The target is the bacterial ferric uptake regulation protein.

Target sequence: MSDEKQERLDWAIQTCVDRGLRRTNAMRELLKELISSKSPKTLADLIKSKRLDGICDRATVFRLLGRLVEKGVVRRLGFHERAAYYAFSYPGECNDYLICTDCGIIEPLDMKCPVESLQKEVMKNSGFSSLHHELEFFGQCPACA

Starting minibinder sequence: GPELKNYMRLTLVFIVLNEVESVPVDVPMEELIRDKERALRKYFAMAARKMIRKYRRILREAQ

Here is the predicted structure of the unmutated complex.
């Protein structure tokens, strides 16, 4: 695993432990899978992973995902009744996504954050120190337009 | 979509009592197209007010 991916894994595990989760092999391998993924993944995608084969079942993966979302290291994405997607969330990185309202495909959006200065204003005026934002753009992808 | 066809969801995410909490607001794309800066400022302020209210409520309910 690359140095950058190892750094993200170490941060995620430590963050989870700091926020009350126990270190488990299942958690470690699930985080590895999410960190190595180039796009958000559904529960179905994750349970098909060879990395998780023989380590935990569907119910365990679902429960872990919920805990990881609660602790802020994984982000749950989706549109209405379509399957939820999960993505690794790392501080200081842009968490913007384009979500197709027709087919449900989710793509990362690589653009300059349009609300960074507004977020800094709110932190200054409110005193919040653990604040970040997430942007999701809902519309039709080129294939559905 | 539900009530909006094309929109941006802005979510403010914060930590309270060791848990992640979030406040989403939906911005109609029409408003962003008409005046991006005004729309972002308006809805970010709305999200911030909702965040502060939720934060205070959570602390009161934990007392």

All structures and binding effects described here are computed, not measured.

Introduced into the starting binder, R41I severely compromises predicted affinity. R41, in the binder's second helix, rests against target L118 and forms a salt bridge with target E121. Isoleucine cannot pair with that charge, which may explain the loss, but the mutant cannot be placed reliably on the target. The starting design remains the current lead.

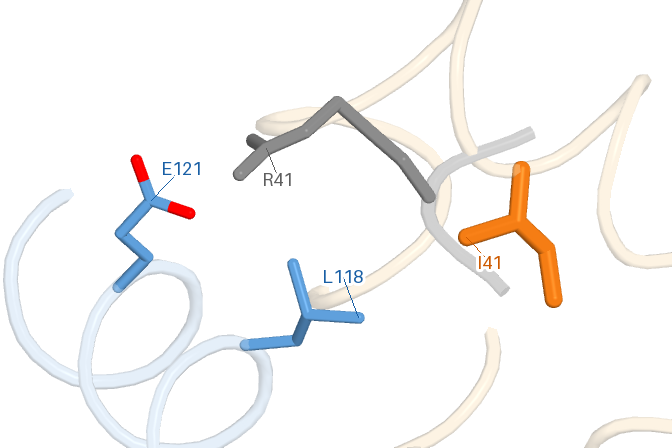
R41I is overlaid on the starting pose near target L118 and E121, with the old side chain gray, the new one orange and target residues blue. In every panel, a dashed line is a polar contact in that particular model; some don't hold up in repeat predictions, and the text doesn't count them.

On the computed evidence, F44M is a large loss for binding. F44, on the same helix, contacts target V115, L118, Q119 and V122. A smaller, more flexible methionine may anchor this mostly nonpolar patch less well in this background, although no dependable complex is available to confirm it. The current lead is unchanged.

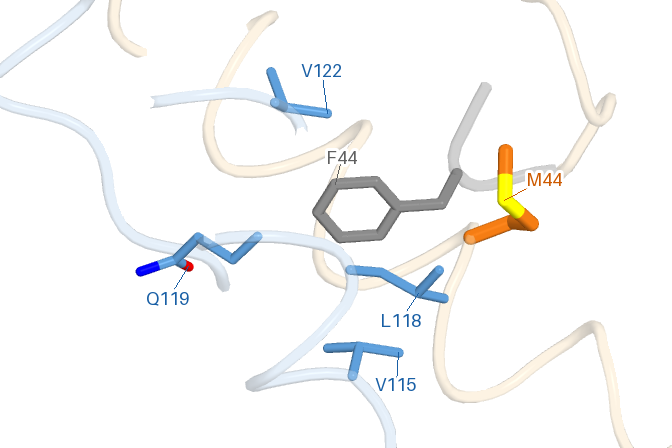
F44M is overlaid on the starting pose beside target V115, L118, Q119 and V122.

Y55H merits attention because it improves predicted binding. Tyrosine and histidine both meet target F128 from the binder's second helix, so the contacts do not explain the advantage of the smaller polar ring. This mutant becomes the current lead.

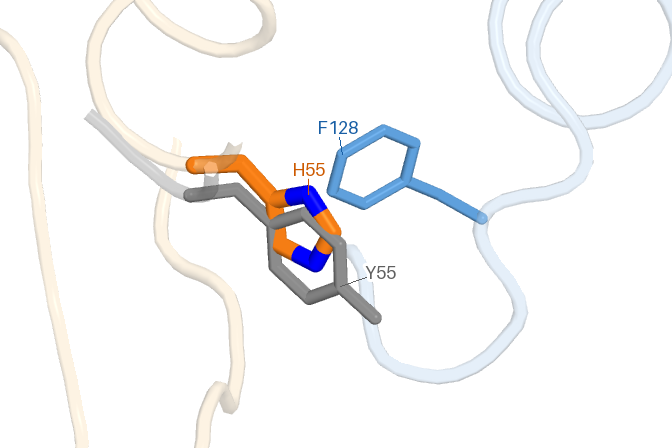
Y55H is shown with target F128.

Were the binder to take on V20I and M51R, the expected result would be a large loss of binding. V20, in the second strand, touches target K71, while M51, in the second helix, lies against target F128 and L131. The mutant's binding mode is unresolved. A charge among those hydrophobic residues is plausibly costly, but the two effects cannot be separated, and neither substitution is kept.

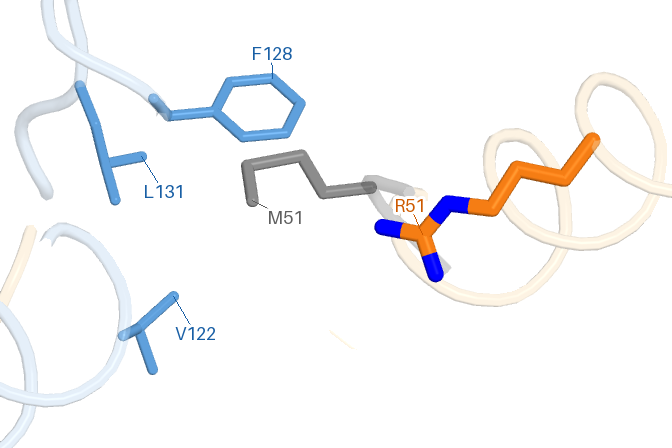
M51R is overlaid on the current lead's pose near target V122, F128 and L131.

Per the model, I15E probably enhances recognition of the target. I15, in the binder's first strand, leans on target R19 and S130. Glutamate instead forms a salt bridge with R19 and a backbone hydrogen bond with S130, suggesting that a complementary charge suits this polar site better than a hydrocarbon. I15E joins Y55H in the current lead.

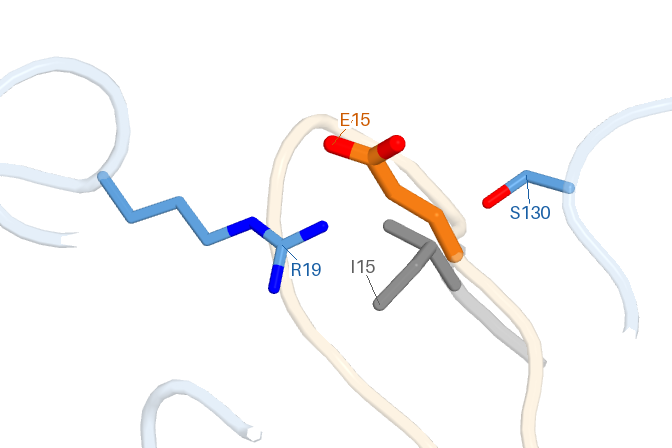
I15E is shown with target R19 and S130.

Built from the current lead, the D26Y/F44M mutant is predicted to be the stronger binder. Position 26, in the second strand, makes no persistent target contact with either side chain, and M44 retains phenylalanine's contacts with target V115, L118, Q119 and V122. Elsewhere, binder R9 gains a salt bridge with target E136, and binder L40 loses touch with target V115. Since F44M alone is strongly unfavorable in the starting design, its effect may depend on D26Y or the earlier substitutions. Neither can be credited separately, and both are carried forward.

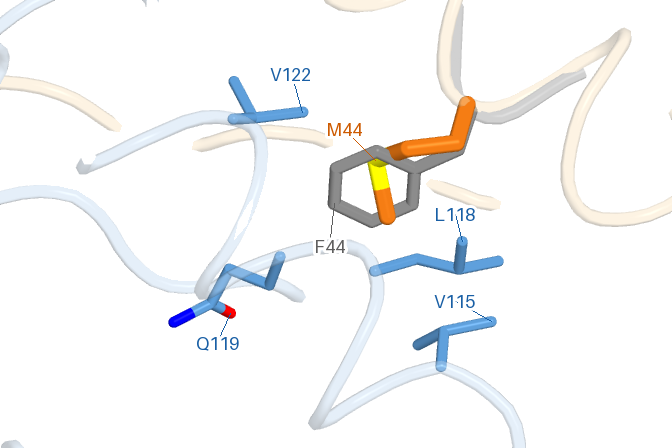
F44M is shown with target V115, L118, Q119 and V122.

Introduced together, L4V and R41L leave predicted affinity essentially conserved. Binder loop position 4 has no lasting target contact before or after. L41 gives up the salt bridge with target E121 and only grazes target L118, so that charge pair appears dispensable in this background. Neither substitution is retained.

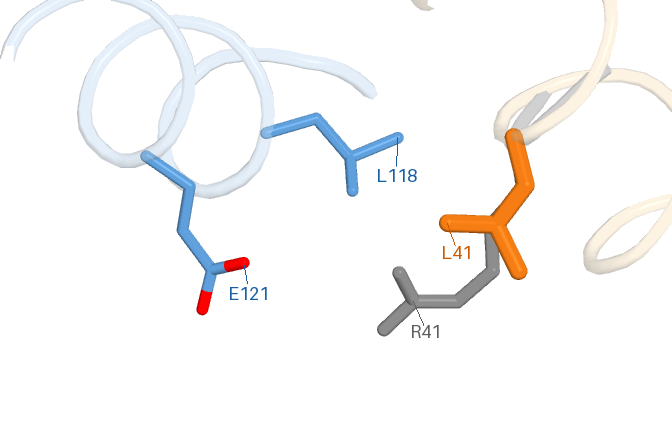
R41L is shown with target L118 and E121.

As modelled, the reversion H55Y is of little consequence for binding. Either ring sits against target F128. Histidine's earlier advantage is not reproduced here, for reasons the contacts do not reveal. The current lead keeps H55.

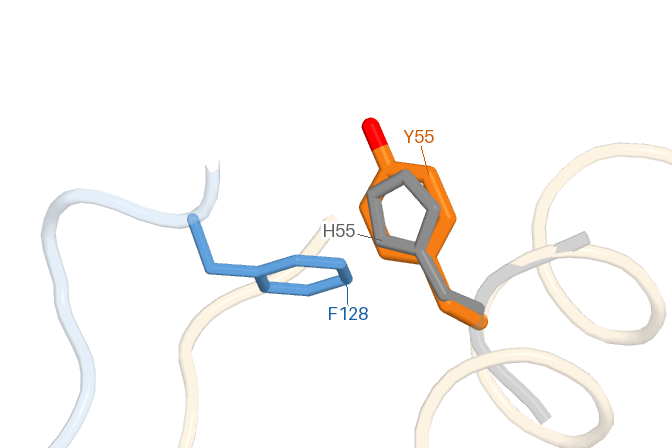
H55Y is shown with target F128.

F14N merits attention because it impairs predicted binding. F14, in the first strand, lies against target F128. Asparagine touches both F128 and target L131, but binder L12 loses its own contact with L131. A small polar amide is probably a poor replacement for an aromatic ring on this hydrophobic surface, and F14 stays.

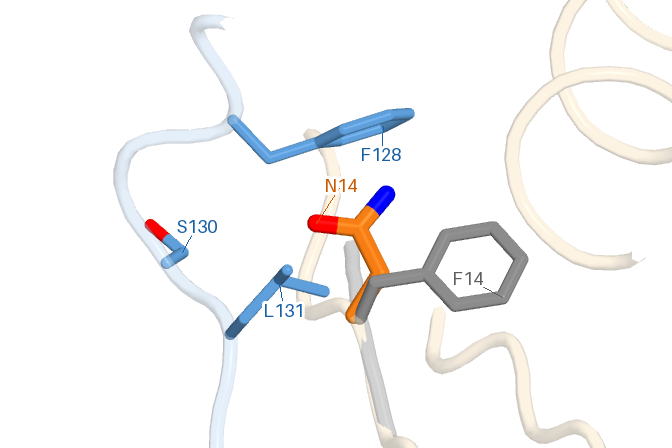
F14N is shown with target F128, S130 and L131.

Were the binder to adopt L40Y, little change in binding would be expected. From the second helix, leucine contacts target P114, and tyrosine also reaches target V115. Binder M29, in the first helix, meanwhile loses contact with target F137, which may offset the added packing. L40 is retained.

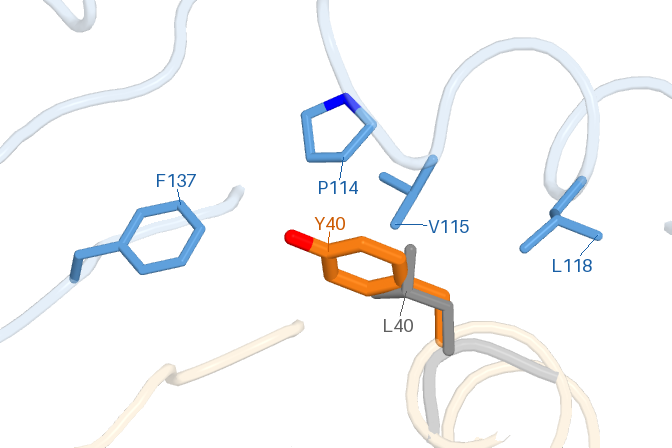
L40Y is shown with target P114, V115, L118 and F137.

Per the model, Y7W probably leaves recognition of the target intact. This first-strand position keeps its backbone hydrogen bond and packing with target F138, and the larger indole extends to target F79 and T101. The extra surface brings no evident benefit, perhaps because tyrosine already supplies the interactions that matter. The current lead keeps Y7.

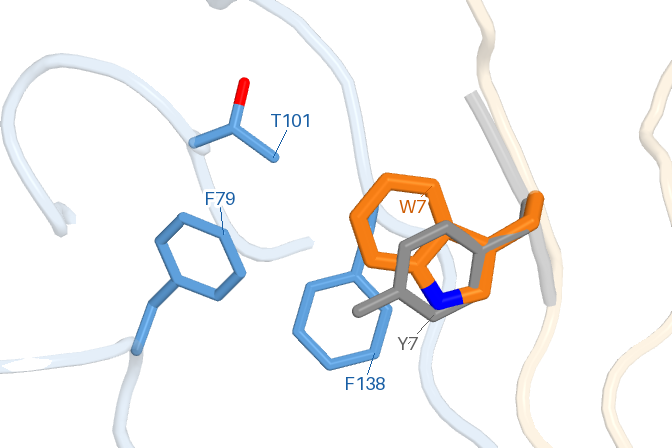
Y7W is shown with target F79, T101 and F138.

Derived from the current lead, the R41K/H55E mutant is computed to be neither clearly stronger nor weaker. Lysine still contacts target L118 but, despite its charge, does not preserve the salt bridge with target E121. E55 stays against target F128, as histidine does. Both positions seem to accept other polar residues, at least in combination, and the pair is not adopted.

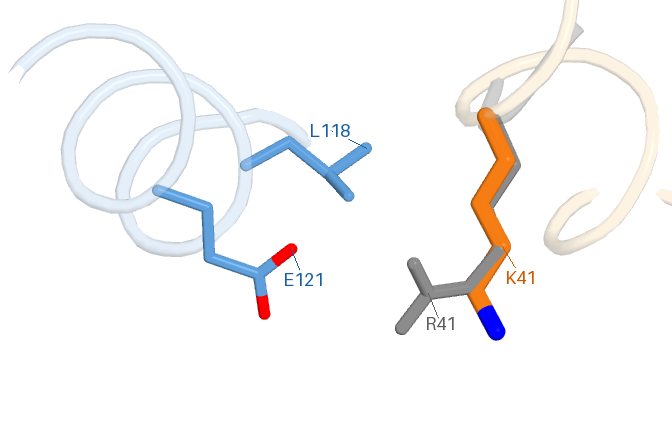
R41K is shown with target L118 and E121.

Introduced alone, R41N gives a predicted affinity that is roughly conserved. The short amide loses the salt bridge with target E121 and scarcely reaches target L118, again implying that the current lead depends little on this side chain. The severe effect of R41I may therefore reflect a less tolerant starting design, or the poor fit of a β-branched residue in a helix. R41 stays.

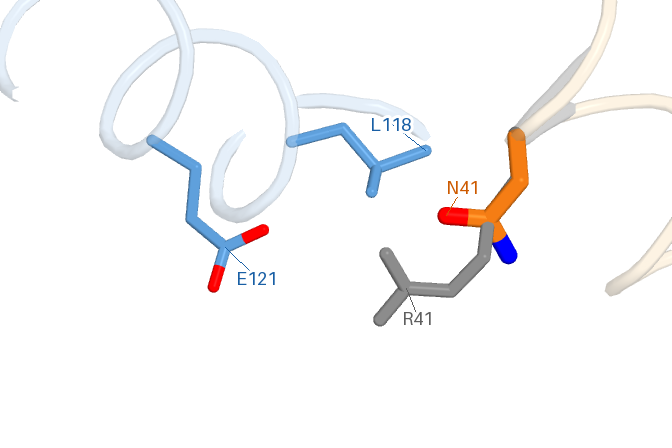
R41N is shown with target L118 and E121.

On the computed evidence, L12F with M44Y is a large loss for binding. F12, in the first strand, keeps leucine's contact with target L131 and adds target H133. Y44 keeps methionine's contacts with target V115, L118, Q119 and V122 and forms a hydrogen bond to the same H133. Two enlarged side chains converging there may crowd the interface, though neither can be blamed individually. Both are discarded.

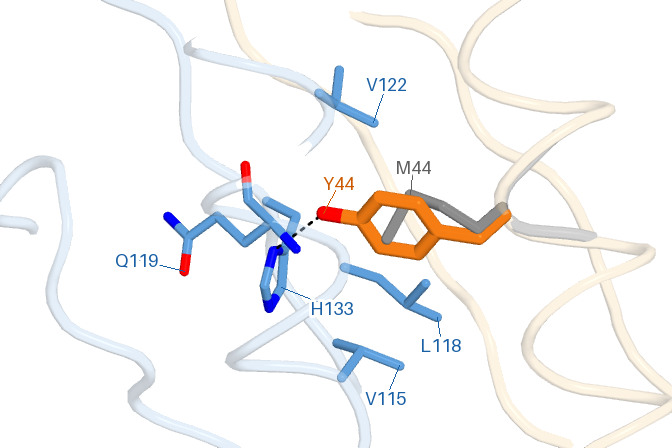
M44Y is shown with target V115, L118, Q119, V122 and H133.

The L40Y/H55Y mutant merits attention because it hardly moves predicted binding, matching each substitution alone. Y40 adds target V115 to the existing contact with target P114, and Y55 replaces histidine against target F128. Binder M29 parts from target F137, and binder R41 loses its salt bridge with target E121. These changes appear either minor or mutually offsetting, and the current lead is unchanged.

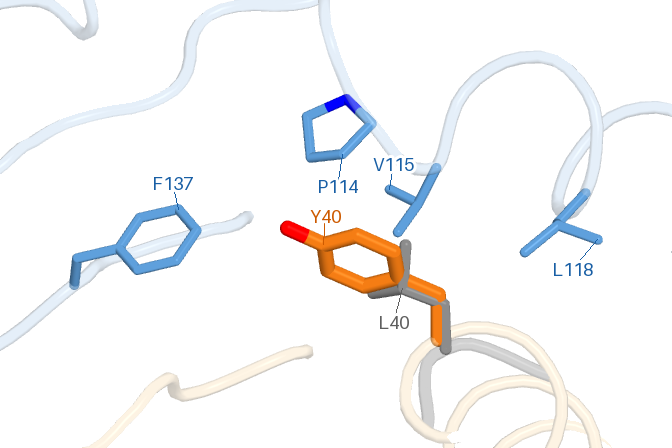
L40Y is shown with target P114, V115, L118 and F137.

Were the binder to take on R9I, the predicted result would be weaker binding. Isoleucine preserves this first-strand position's backbone hydrogen bond with target E136 and its packing against target F138, but cannot form the salt bridge with E136. Binder L40 regains target V115, while binder M29 loses target F137. The missing charge pair is a likely cause, and R9 is kept.

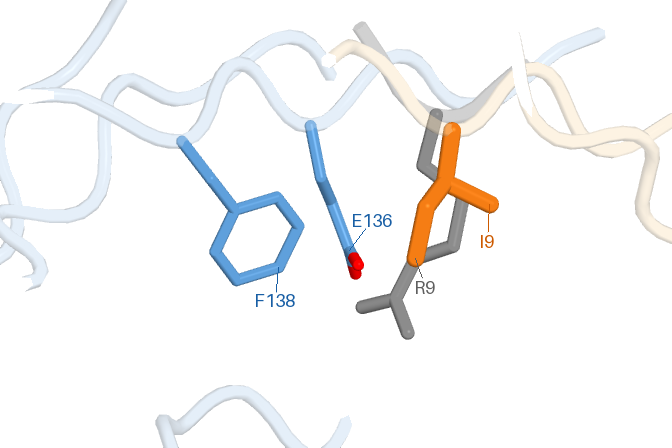
R9I is shown with target E136 and F138.

Per the model, H55L probably impairs recognition of the target severely. Leucine still meets target F128, but binder M51 no longer contacts target L131. Histidine, tyrosine and glutamate (alongside R41K) all carry a polar group and are tolerated here, so a purely aliphatic side chain may shift how the helix settles. The contacts do not fully account for so large an effect. H55 is retained.

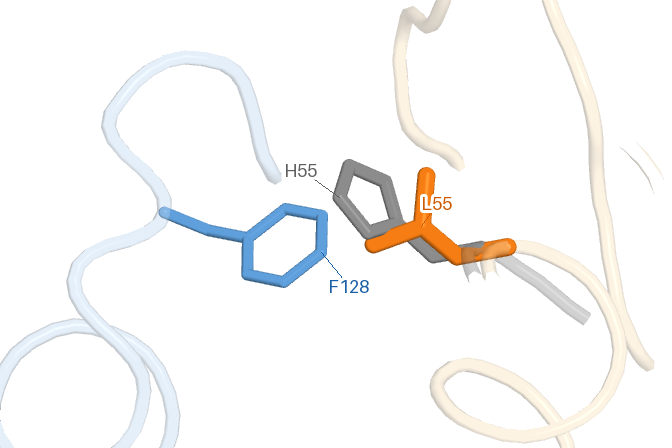
H55L is shown with target F128.

The best design overall carries I15E, D26Y, F44M and Y55H. It is predicted to bind far better than the starting design, with a confidently modelled interface.

Final sequence: GPELKNYMRLTLVFEVLNEVESVPVYVPMEELIRDKERALRKYMAMAARKMIRKHRRILREAQ

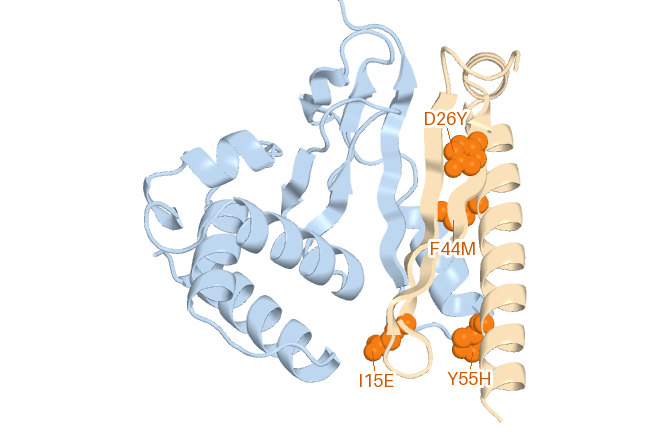
The final complex is shown with the target pale blue, the binder pale orange and the side chains that differ from the start as orange spheres.

The predictions favor a binder strand that pairs, through the backbone at positions 7, 9, 11 and 13, with target F138, E136, E134 and H132. Along that strand they favor complementary charges, with arginine at 9 for target E136 and glutamate at 15 for target R19. They also favor nonpolar coverage of target F128, L131, L135 and F137, supplied by binder M8, L10, L12 and an aromatic F14. The binder's second helix adds M44 and A48 against the target helix around V122, methionine at 51 against target F128 and L131, and a side chain with a polar group, such as histidine, at 55. Methionine at 44 is supported only in the company of the other retained substitutions.

With those in place, binder positions 7 and 40 accept larger aromatics without predicted gain, and position 41 can do without its salt bridge. The predictions argue against isoleucine at 9, asparagine at 14, leucine at 55, the V20I/M51R pair, the bulky L12F/M44Y pair and, at least in the starting design, isoleucine at 41.